# Side-chain replacements in a nanobody against a LytR/AlgR family regulator

The starting design was a 112-residue nanobody that could not be placed with confidence on its target, a LytR/AlgR family response regulator transcription factor from Eubacteriales.

Target sequence: MRILLCDDNEAFLYHFGRAIMTEFAQREITVDLRRCDGGARLLEEIERSPADVVFLDIDMPEANGFTIAAQLSGRPQKPLLIFTTSMEDLVFDSFQFQPFWFLRKNHLEELPVVIDKLIAALQRTPEFAITIDGIIRHFLLKDILYFESKGHYILIHTAVNDEGEPPCFRAKLDEIAAQLDSPAFVRCHNSYYVNCHYMKRLDKQNVTLRAKKEIIIPVSRSRWKDTQDAFFRSKGSLKK

Starting nanobody: EVQLVESGGGLVQAGGSLRLSCVASGITIGDNPMAWYRQPPGNERDWVATILGDRTYYADSVKGRFTVSRDNAKNTLYLQMNSLEPEDTATYYCWDFTYQIWGQGTLVTVSS

Predicted complex (target, then binder):
């Protein structure tokens, strides 16, 4: 976990940095914390290596923290952003940047709660999100068994007990594969995109998925080698 | 699955009131920081109100007219909108800061 702390007050950088390190140490988590005395230094550190978390002072006179926040928002690996400030009035302008949290410098007793929320957020499992009937639906990748193409629709089959019909929406499997872009899934057939974690058996014609009842999914000849490679990868049989 | 679903939007005359709801599923909202944003037609999404612990914060344009609250038993965030003006016309979105997720939005149209 890489954490950047940005503030133009050196005494605050030192004491707050120690407070952060203490909270993570109590939770037995090792972190790489870097202190930045200004926005230019912060941007240099992010260019060198992506950060997981940024604590950003919005009171800084030379480099407006909101300008820096806008630059961070445009990055492929957006860090969890916590604004820090001594001035309550600046809080209103900060919410348009959708920070993870807003921490007042005179209320550092909140830090343990913020650290717990940061840890939970960074441990959150990957999701697939899609709009169905005007509603955005979120599915944990670990809970998805496979996607099925049926006509012009995609069905999402999950391992979680869902009493209704599988969720269904208009799309193509190529679009799902592009959006998901995950090595945890393999396209074993033109009509099926399966979660490798659930693969139990593979033969030249079918893959069997581990579920409450075994699910047999066909494997096309042209996709057999890729499916076989994904199966061996999922079993961990090639470990050191 | 994790969802935020907004409801309660509609057409209302200026001076009227609406109450928006944001129901969360797949997460417990608890003490999570949460906010309402709005997107006027053809414009960027703007911050409206935030609930952070036991404190509430409001954009100047809605202060005194809007009230954000939550009901943890119903896992729901609310926005009470009073004294509505045509400038309040927008799609209103719910946001959870901890999970970094949006709801689908609910349209509010305020006629003059």
């Amino acid at each position: 976990m890489r954490i950047l702390l940005c503030d133009d007050n050196e005494a605050f950088l030192y004491h707050f940095g120690r407070a952060i390190m203490t909270e993570f140490a109590q939770r037995e988590i090792t972190v790489d914390l870097r202190r930045c005395d200004g926005g230019a230094r912060l941007l240099e550190e992010i260019e060198r290596s992506p950060a997981d978390v940024v604590f950003l002072d919005i009171d800084m006179p030379e480099a407006n923290g909101f300008t820096i926040a806008a630059q961070l928002s445009g990055r492929p690996q957006k860090p969890l952003l916590i604004f820090t400030t001594s001035m309550e009035d600046l809080v209103f302008d900060s919410f348009q940047f959708q920070p993870f949290w807003f921490l007042r410098k005179n209320h550092l007793e909140e830090l343990p709660v913020v650290i717990d929320k940061l840890i939970a957020a960074l441990q959150r499992t990957p999701e697939f999100a899609i709009t169905i009937d005007g509603i955005i639906r979120h599915f944990l990748l670990k809970d998805i068994l496979y996607f099925e193409s049926k006509g012009h629709y995609i069905l999402i089959h999950t391992a979680v007990n869902d009493e209704g019909e599988p969720p269904c929406f208009r799309a193509k499997l190529d679009e799902i594969a592009a959006q998901l872009d995950s090595p945890a899934f393999v396209r074993c057939h033109n009509s099926y995109y399966v979660n490798c974690h659930y693969m139990k058996r593979l033969d030249k014609q079918n893959v069997t998925l581990r579920a409450k009842k075994e699910i047999i999914i066909p494997v096309s000849r042209s996709r057999w080698k890729d499916t076989q490679d994904a199966f061996f990868r999922s079993k961990g049989s090639l470990k050191k | 699955e994790v969802q935020l679903v907004e409801s309660g939007g509609g057409l209302v005359q200026a001076g009227g009131s609406l109450r928006l709801s944001c129901v969360a599923s797949g997460i417990t909202i608890g003490d999570n920081p949460m906010a309402w944003y709005r997107q006027p037609p053809g414009n960027e999404r703007d911050w409206v109100a935030t609930i952070l612990g036991d404190r509430t914060y409001y954009a100047d344009s809605v202060k005194g007219r809007f009230t954000v609250s939550r009901d943890n038993a119903k896992n729901t965030l609310y926005l009470q909108m009073n004294s509505l003006e045509p400038e309040d016309t927008a799609t209103y979105y719910c946001w959870d800061f901890t999970y970094q997720i949006w709801g689908q939005g609910t349209l509010v149209t305020v006629s003059s």

All structures and binding outcomes were computed predictions, with no measurements behind them. Residues were numbered sequentially along each chain, not by an antibody scheme. Each round altered the best binder so far, called the reference, and was judged against it.

## The CDR1 and CDR3 loops

The first round changed asparagine 32 to methionine in CDR1, where the original contacts were unknown. Introducing methionine decreased the predicted affinity. No reliable pose emerged to explain why.

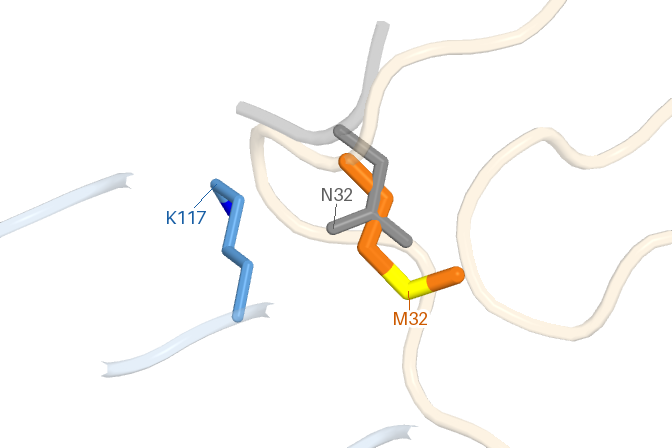
Asparagine 32 to methionine, with the old side chain in gray, the new one in orange and target Lys117 in blue. Throughout, dashed lines are the polar contacts of just the one model drawn; only those that persist from model to model count as bonds in the text.

Next came phenylalanine 97 to tyrosine, which added a hydroxyl to a CDR3 ring with no assigned partners. The replacement was computed to be about neutral for binding and was not kept. The nanobody's placement remained uncertain.

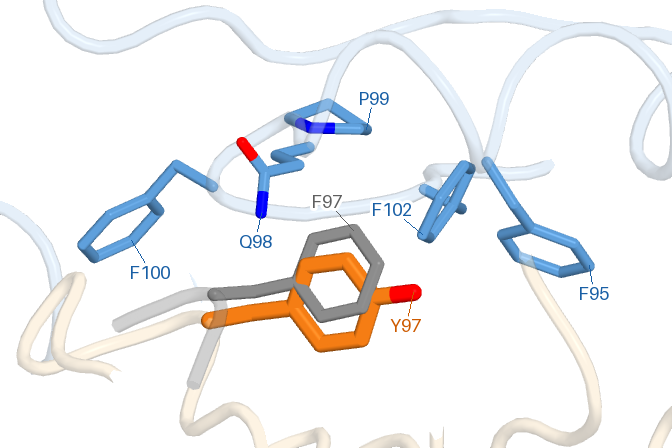
Phenylalanine 97 to tyrosine, with target Gln98, Pro99 and Phe102.

The third round changed asparagine 32 to histidine, still without known contacts. In the model, this variant seemed to bind less strongly than the reference. It too lacked a dependable pose, leaving the cause open.

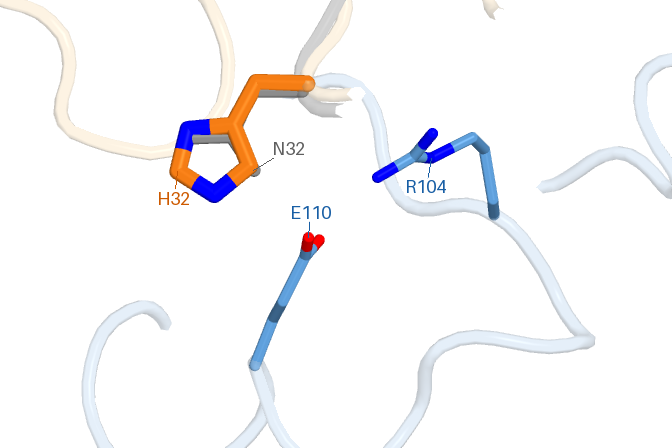
Asparagine 32 to histidine, with the old binder laid onto the new pose beside target Arg104 and Glu110.

In CDR3, threonine 98 to methionine lengthened a side chain whose neighbours were undetermined. Interaction with the target was predicted to be disfavoured. No trustworthy contacts were available to interpret.

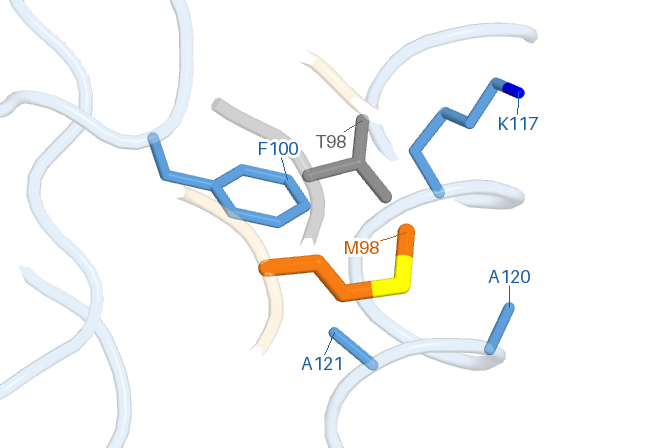
Threonine 98 to methionine, with target Phe100, Lys117, Ala120 and Ala121.

Threonine 98 to glycine removed the same side chain altogether. This variant was expected to bind less tightly than the reference. Its pose was also unresolved, and the starting design remained the reference.

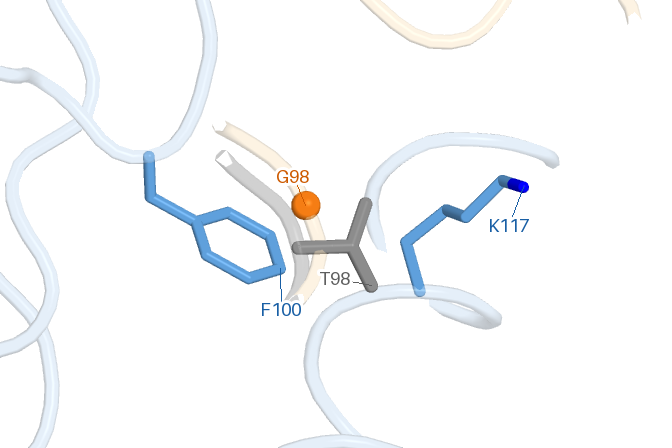
Threonine 98 to glycine, with target Phe100 and Lys117.

## The three loops and the target's aromatic surface

The sixth round combined asparagine 32 to aspartate in CDR1 with leucine 52 to isoleucine in CDR2; neither original residue had established contacts. Introducing the pair increased the predicted affinity, and the variant became the reference. The nanobody now had a credible pose, in which Asp32 formed a salt bridge with target Lys117 and Ile52 lay against target Phe95 and Phe102. Both charge pairing and hydrophobic contact were plausible contributors, but their effects could not be separated.

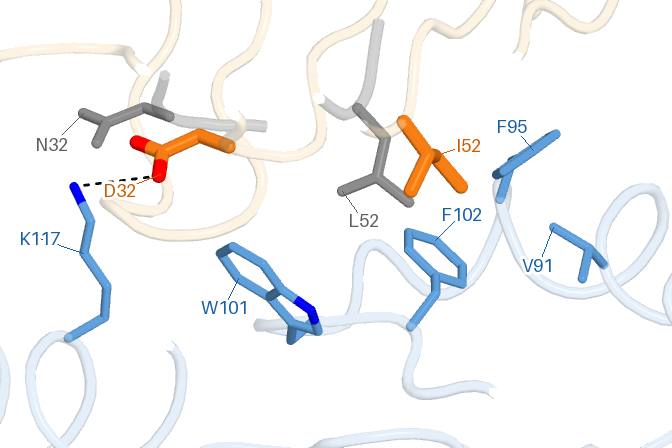
Asparagine 32 to aspartate and leucine 52 to isoleucine, with target Phe95, Trp101, Phe102 and Lys117.

Threonine 98 to alanine trimmed a residue that hydrogen-bonded to the backbone of target Phe100 and touched both that residue and target Lys117. The replacement was predicted to be favorable for binding and was carried forward. Ala98 rested against target Phe100 and Trp101. A methyl group may have suited this aromatic surface better than a long chain or none, although methionine and glycine had been tried in a different background.

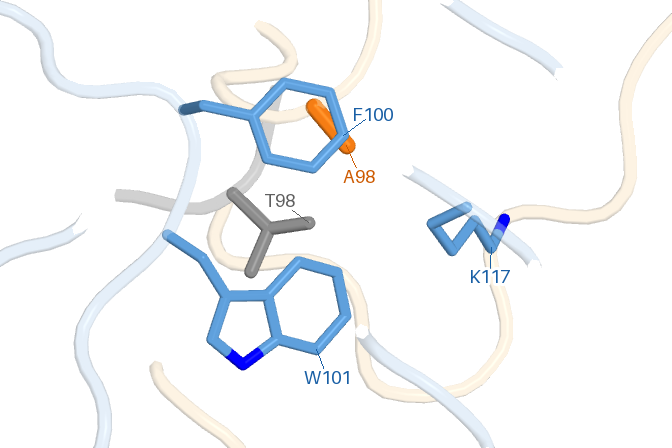
Threonine 98 to alanine, with target Phe100, Trp101 and Lys117.

In CDR2, threonine 50 to glutamine extended a residue that touched Phe95 on a target helix. The modelled variant seemed to bind far less strongly than the reference. It lost its defined pose, perhaps because the longer polar side chain had no room beside the ring.

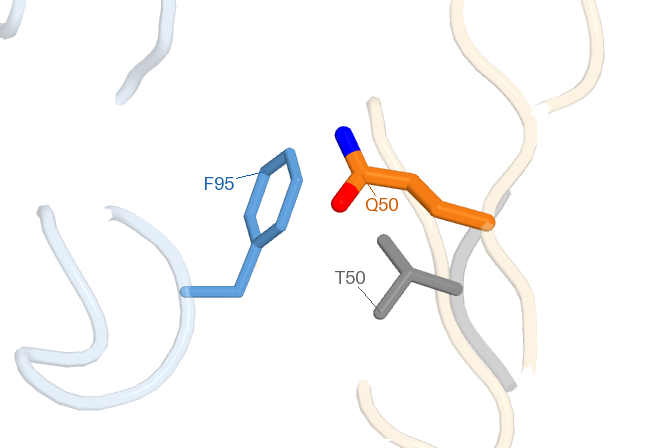
Threonine 50 to glutamine, with target Phe95.

Aspartate 32 to phenylalanine replaced the residue that paired with target Lys117 and, in this reference, also touched target Trp101. Interaction was predicted to be strongly disfavoured. The binder could no longer be placed reliably. Loss of the salt bridge was a likely cause, and the earlier methionine and histidine results also suggested that larger side chains suited this position poorly.

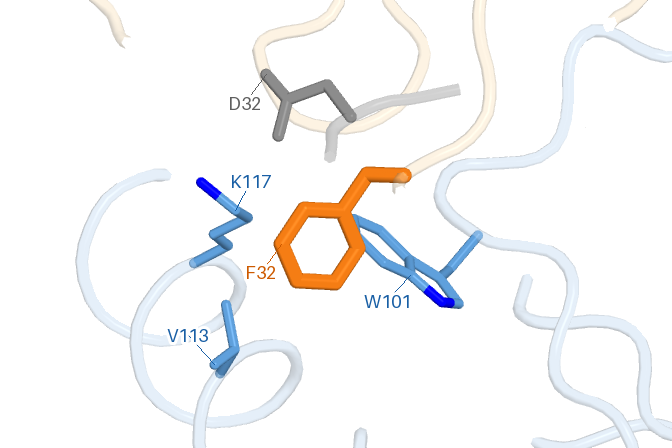
Aspartate 32 to phenylalanine, with target Trp101, Val113 and Lys117.

## CDR2 and its neighbours on the target

Threonine 50 to tyrosine put an aromatic ring at the contact with target Phe95. The variant was expected to bind far less tightly than the reference. As with glutamine, no convincing pose remained, suggesting that added bulk outweighed any opportunity for ring stacking.

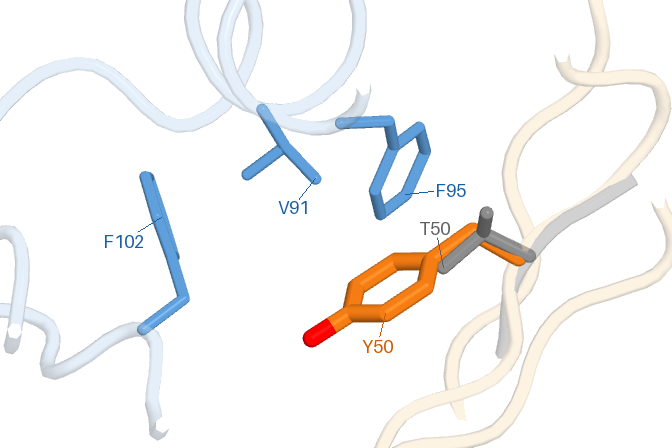
Threonine 50 to tyrosine, with target Val91, Phe95 and Phe102.

Arginine 55 to aspartate reversed the charge of a residue that formed a salt bridge with target Glu88 but lay near the positive target Arg104. Introducing aspartate increased the computed affinity, and it was retained. Asp55 paired with target Arg104, probably turning a repulsion into an attraction. The pose also shifted: binder Tyr57 gave up a hydrogen bond to target Glu88 and contact with target Val91, and settled against target Leu90.

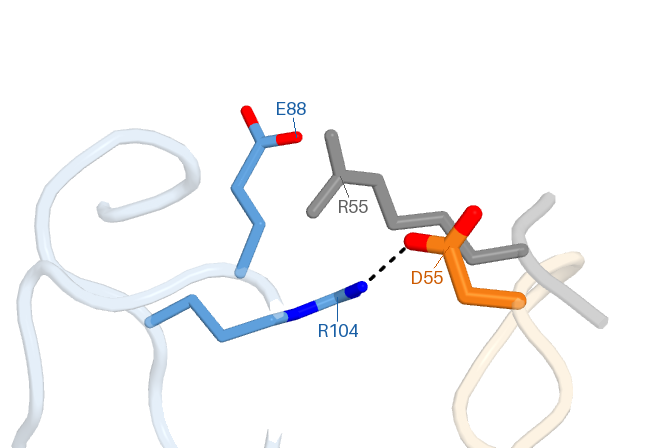
Arginine 55 to aspartate, with target Glu88 and Arg104.

Threonine 50 to serine removed a methyl group from the residue beside target Phe95. The replacement was predicted to be favorable and joined the reference. Ser50 touched the same ring, so the contacts alone did not explain the gain. Together with the glutamine and tyrosine results, it suggested a tight space best filled by a small residue.

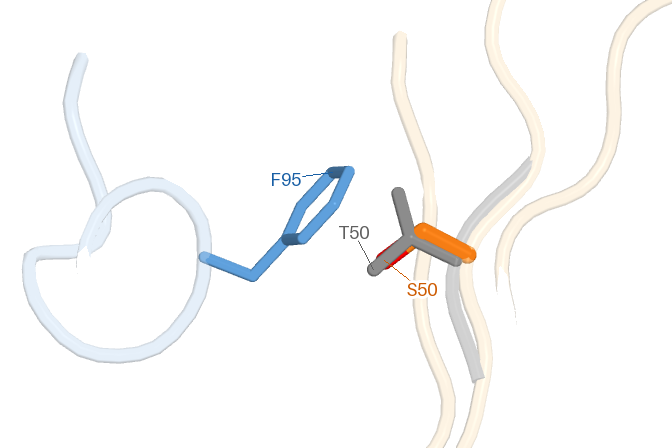
Threonine 50 to serine, with target Phe95.

Isoleucine 52 to lysine placed a charge where the binder met target Phe95, Phe102 and Arg104. By prediction, this variant seemed to bind much less strongly than the reference. Its placement became uncertain. Burying an ammonium group between aromatic rings, close to a positive arginine, was probably costly.

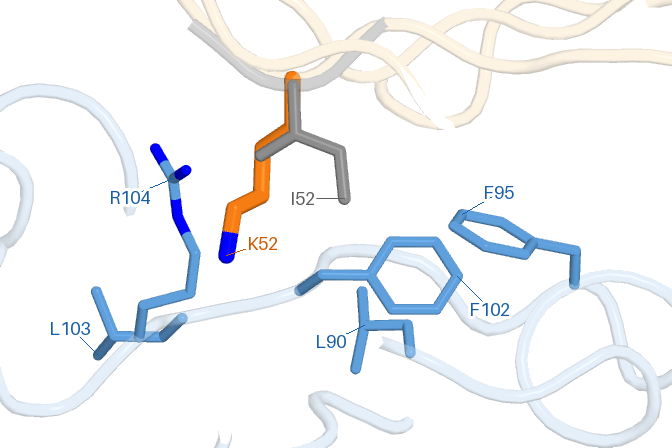
Isoleucine 52 to lysine, with the variant laid onto the earlier design's pose beside target Phe95, Phe102 and Arg104.

## CDR3 aromatics and the CDR2 charge pair

Phenylalanine 97 to valine shrank a side chain that lay across target Gln98, Pro99 and Phe102. Interaction was computed to be strongly disfavoured. No secure pose was found, and valine was probably too short to span that surface. The earlier neutral result with tyrosine was consistent with a need for a ring, though it came from an unplaced design.

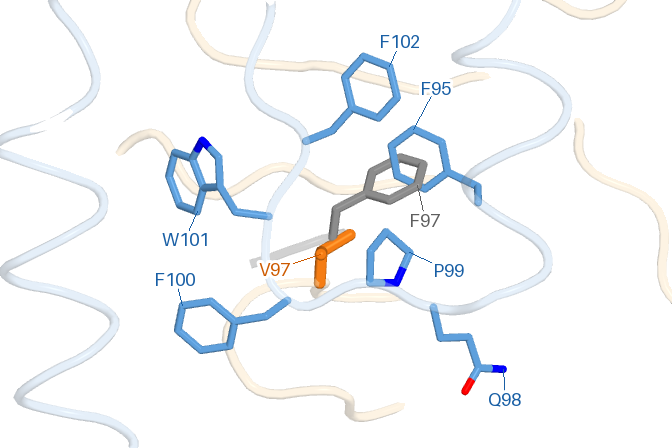
Phenylalanine 97 to valine, with target Gln98, Pro99 and Phe102.

Aspartate 55 to arginine restored the original residue at the salt bridge with target Arg104. The variant was expected to bind far less tightly than the reference. Arg55 paired again with target Glu88 but pressed against the like-charged target Arg104. Binder Tyr57 left target Leu90 for Glu88, Val91 and Phe92, binder Ile52 lost contact with target Arg104, and a backbone hydrogen bond between binder Arg45 and target Gln96 disappeared. Both directions of this exchange thus suggested that complementing the target's arginine mattered more than pairing with its glutamate.

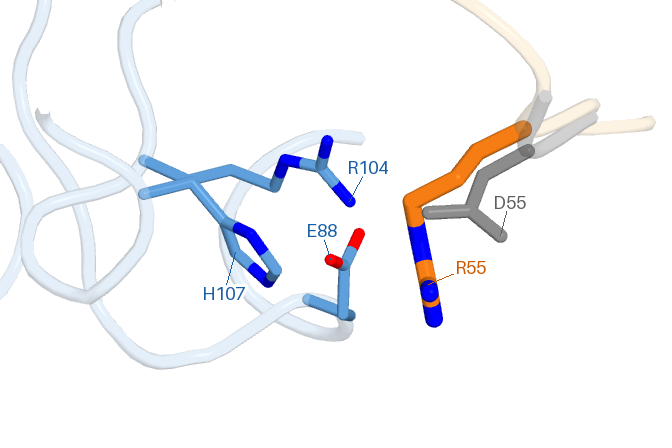
Aspartate 55 to arginine, with target Glu88, Arg104 and His107.

Tryptophan 95 to lysine replaced a CDR3 ring that rested on target Gln98. Introducing lysine greatly decreased the predicted affinity. Lys95 still touched that glutamine and even hydrogen-bonded to it, while binder Phe97 gained contact with target Phe95 and binder Tyr57 moved from target Leu90 to Val91. However, binder Tyr37 lost its contact with target Gln98, and binder Arg45 its bond to target Gln96. The broad indole may have supported these framework contacts in a way that a flexible chain could not.

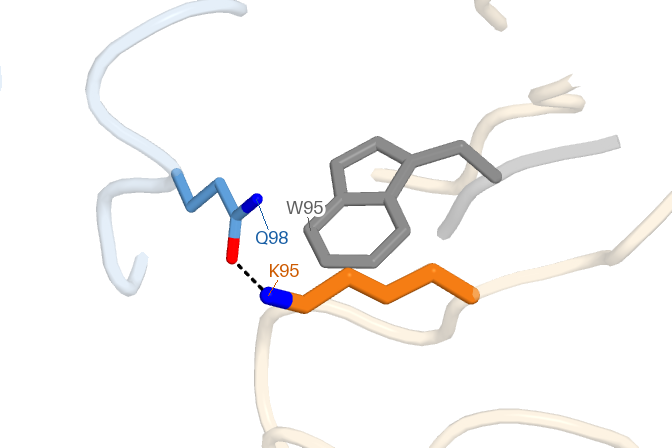
Tryptophan 95 to lysine, with target Gln98.

## The assembled interface

The best design carried asparagine 32 to aspartate, threonine 50 to serine, leucine 52 to isoleucine, arginine 55 to aspartate and threonine 98 to alanine. It was predicted to bind far better than the starting nanobody, through a confidently modelled interface.

Final nanobody: EVQLVESGGGLVQAGGSLRLSCVASGITIGDDPMAWYRQPPGNERDWVASIIGDDTYYADSVKGRFTVSRDNAKNTLYLQMNSLEPEDTATYYCWDFAYQIWGQGTLVTVSS

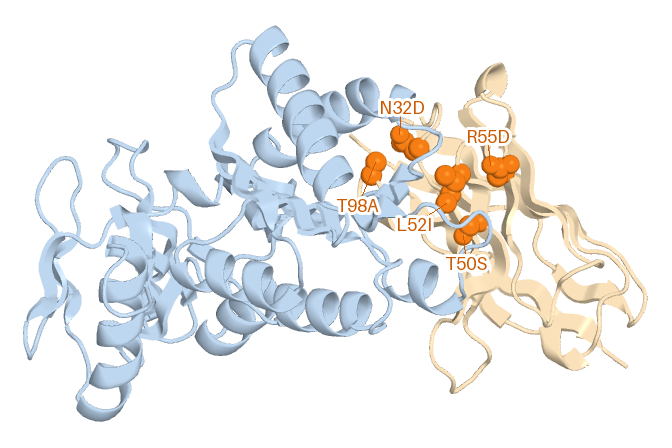
The whole final complex, with the target in pale blue, the binder in pale orange and side chains that differ from the start as orange spheres.

The predictions favored a binder that covered the target's aromatic surface at Phe95, Trp101 and Phe102 and met the nearby positive charges with acidic residues. On the binder, this meant aspartate at 32 and 55, facing target Lys117 and Arg104 respectively, and hydrophobic isoleucine at 52. Small side chains were preferred at 50 (serine) and 98 (alanine), the latter also forming backbone hydrogen bonds with target Phe100 and Arg124. Aromatic rings at binder positions 95 and 97 covered the target loop around Gln98. The binder's framework residues Tyr37, Arg45, Trp47 and Trp102 also made contact, but were never varied.

The predictions disfavoured bulky side chains at binder positions 32 and 50, positive charge at 52, 55 and 95, and shrinking the ring at 97 to valine. At least in the starting background, they also disfavoured methionine and glycine at 98.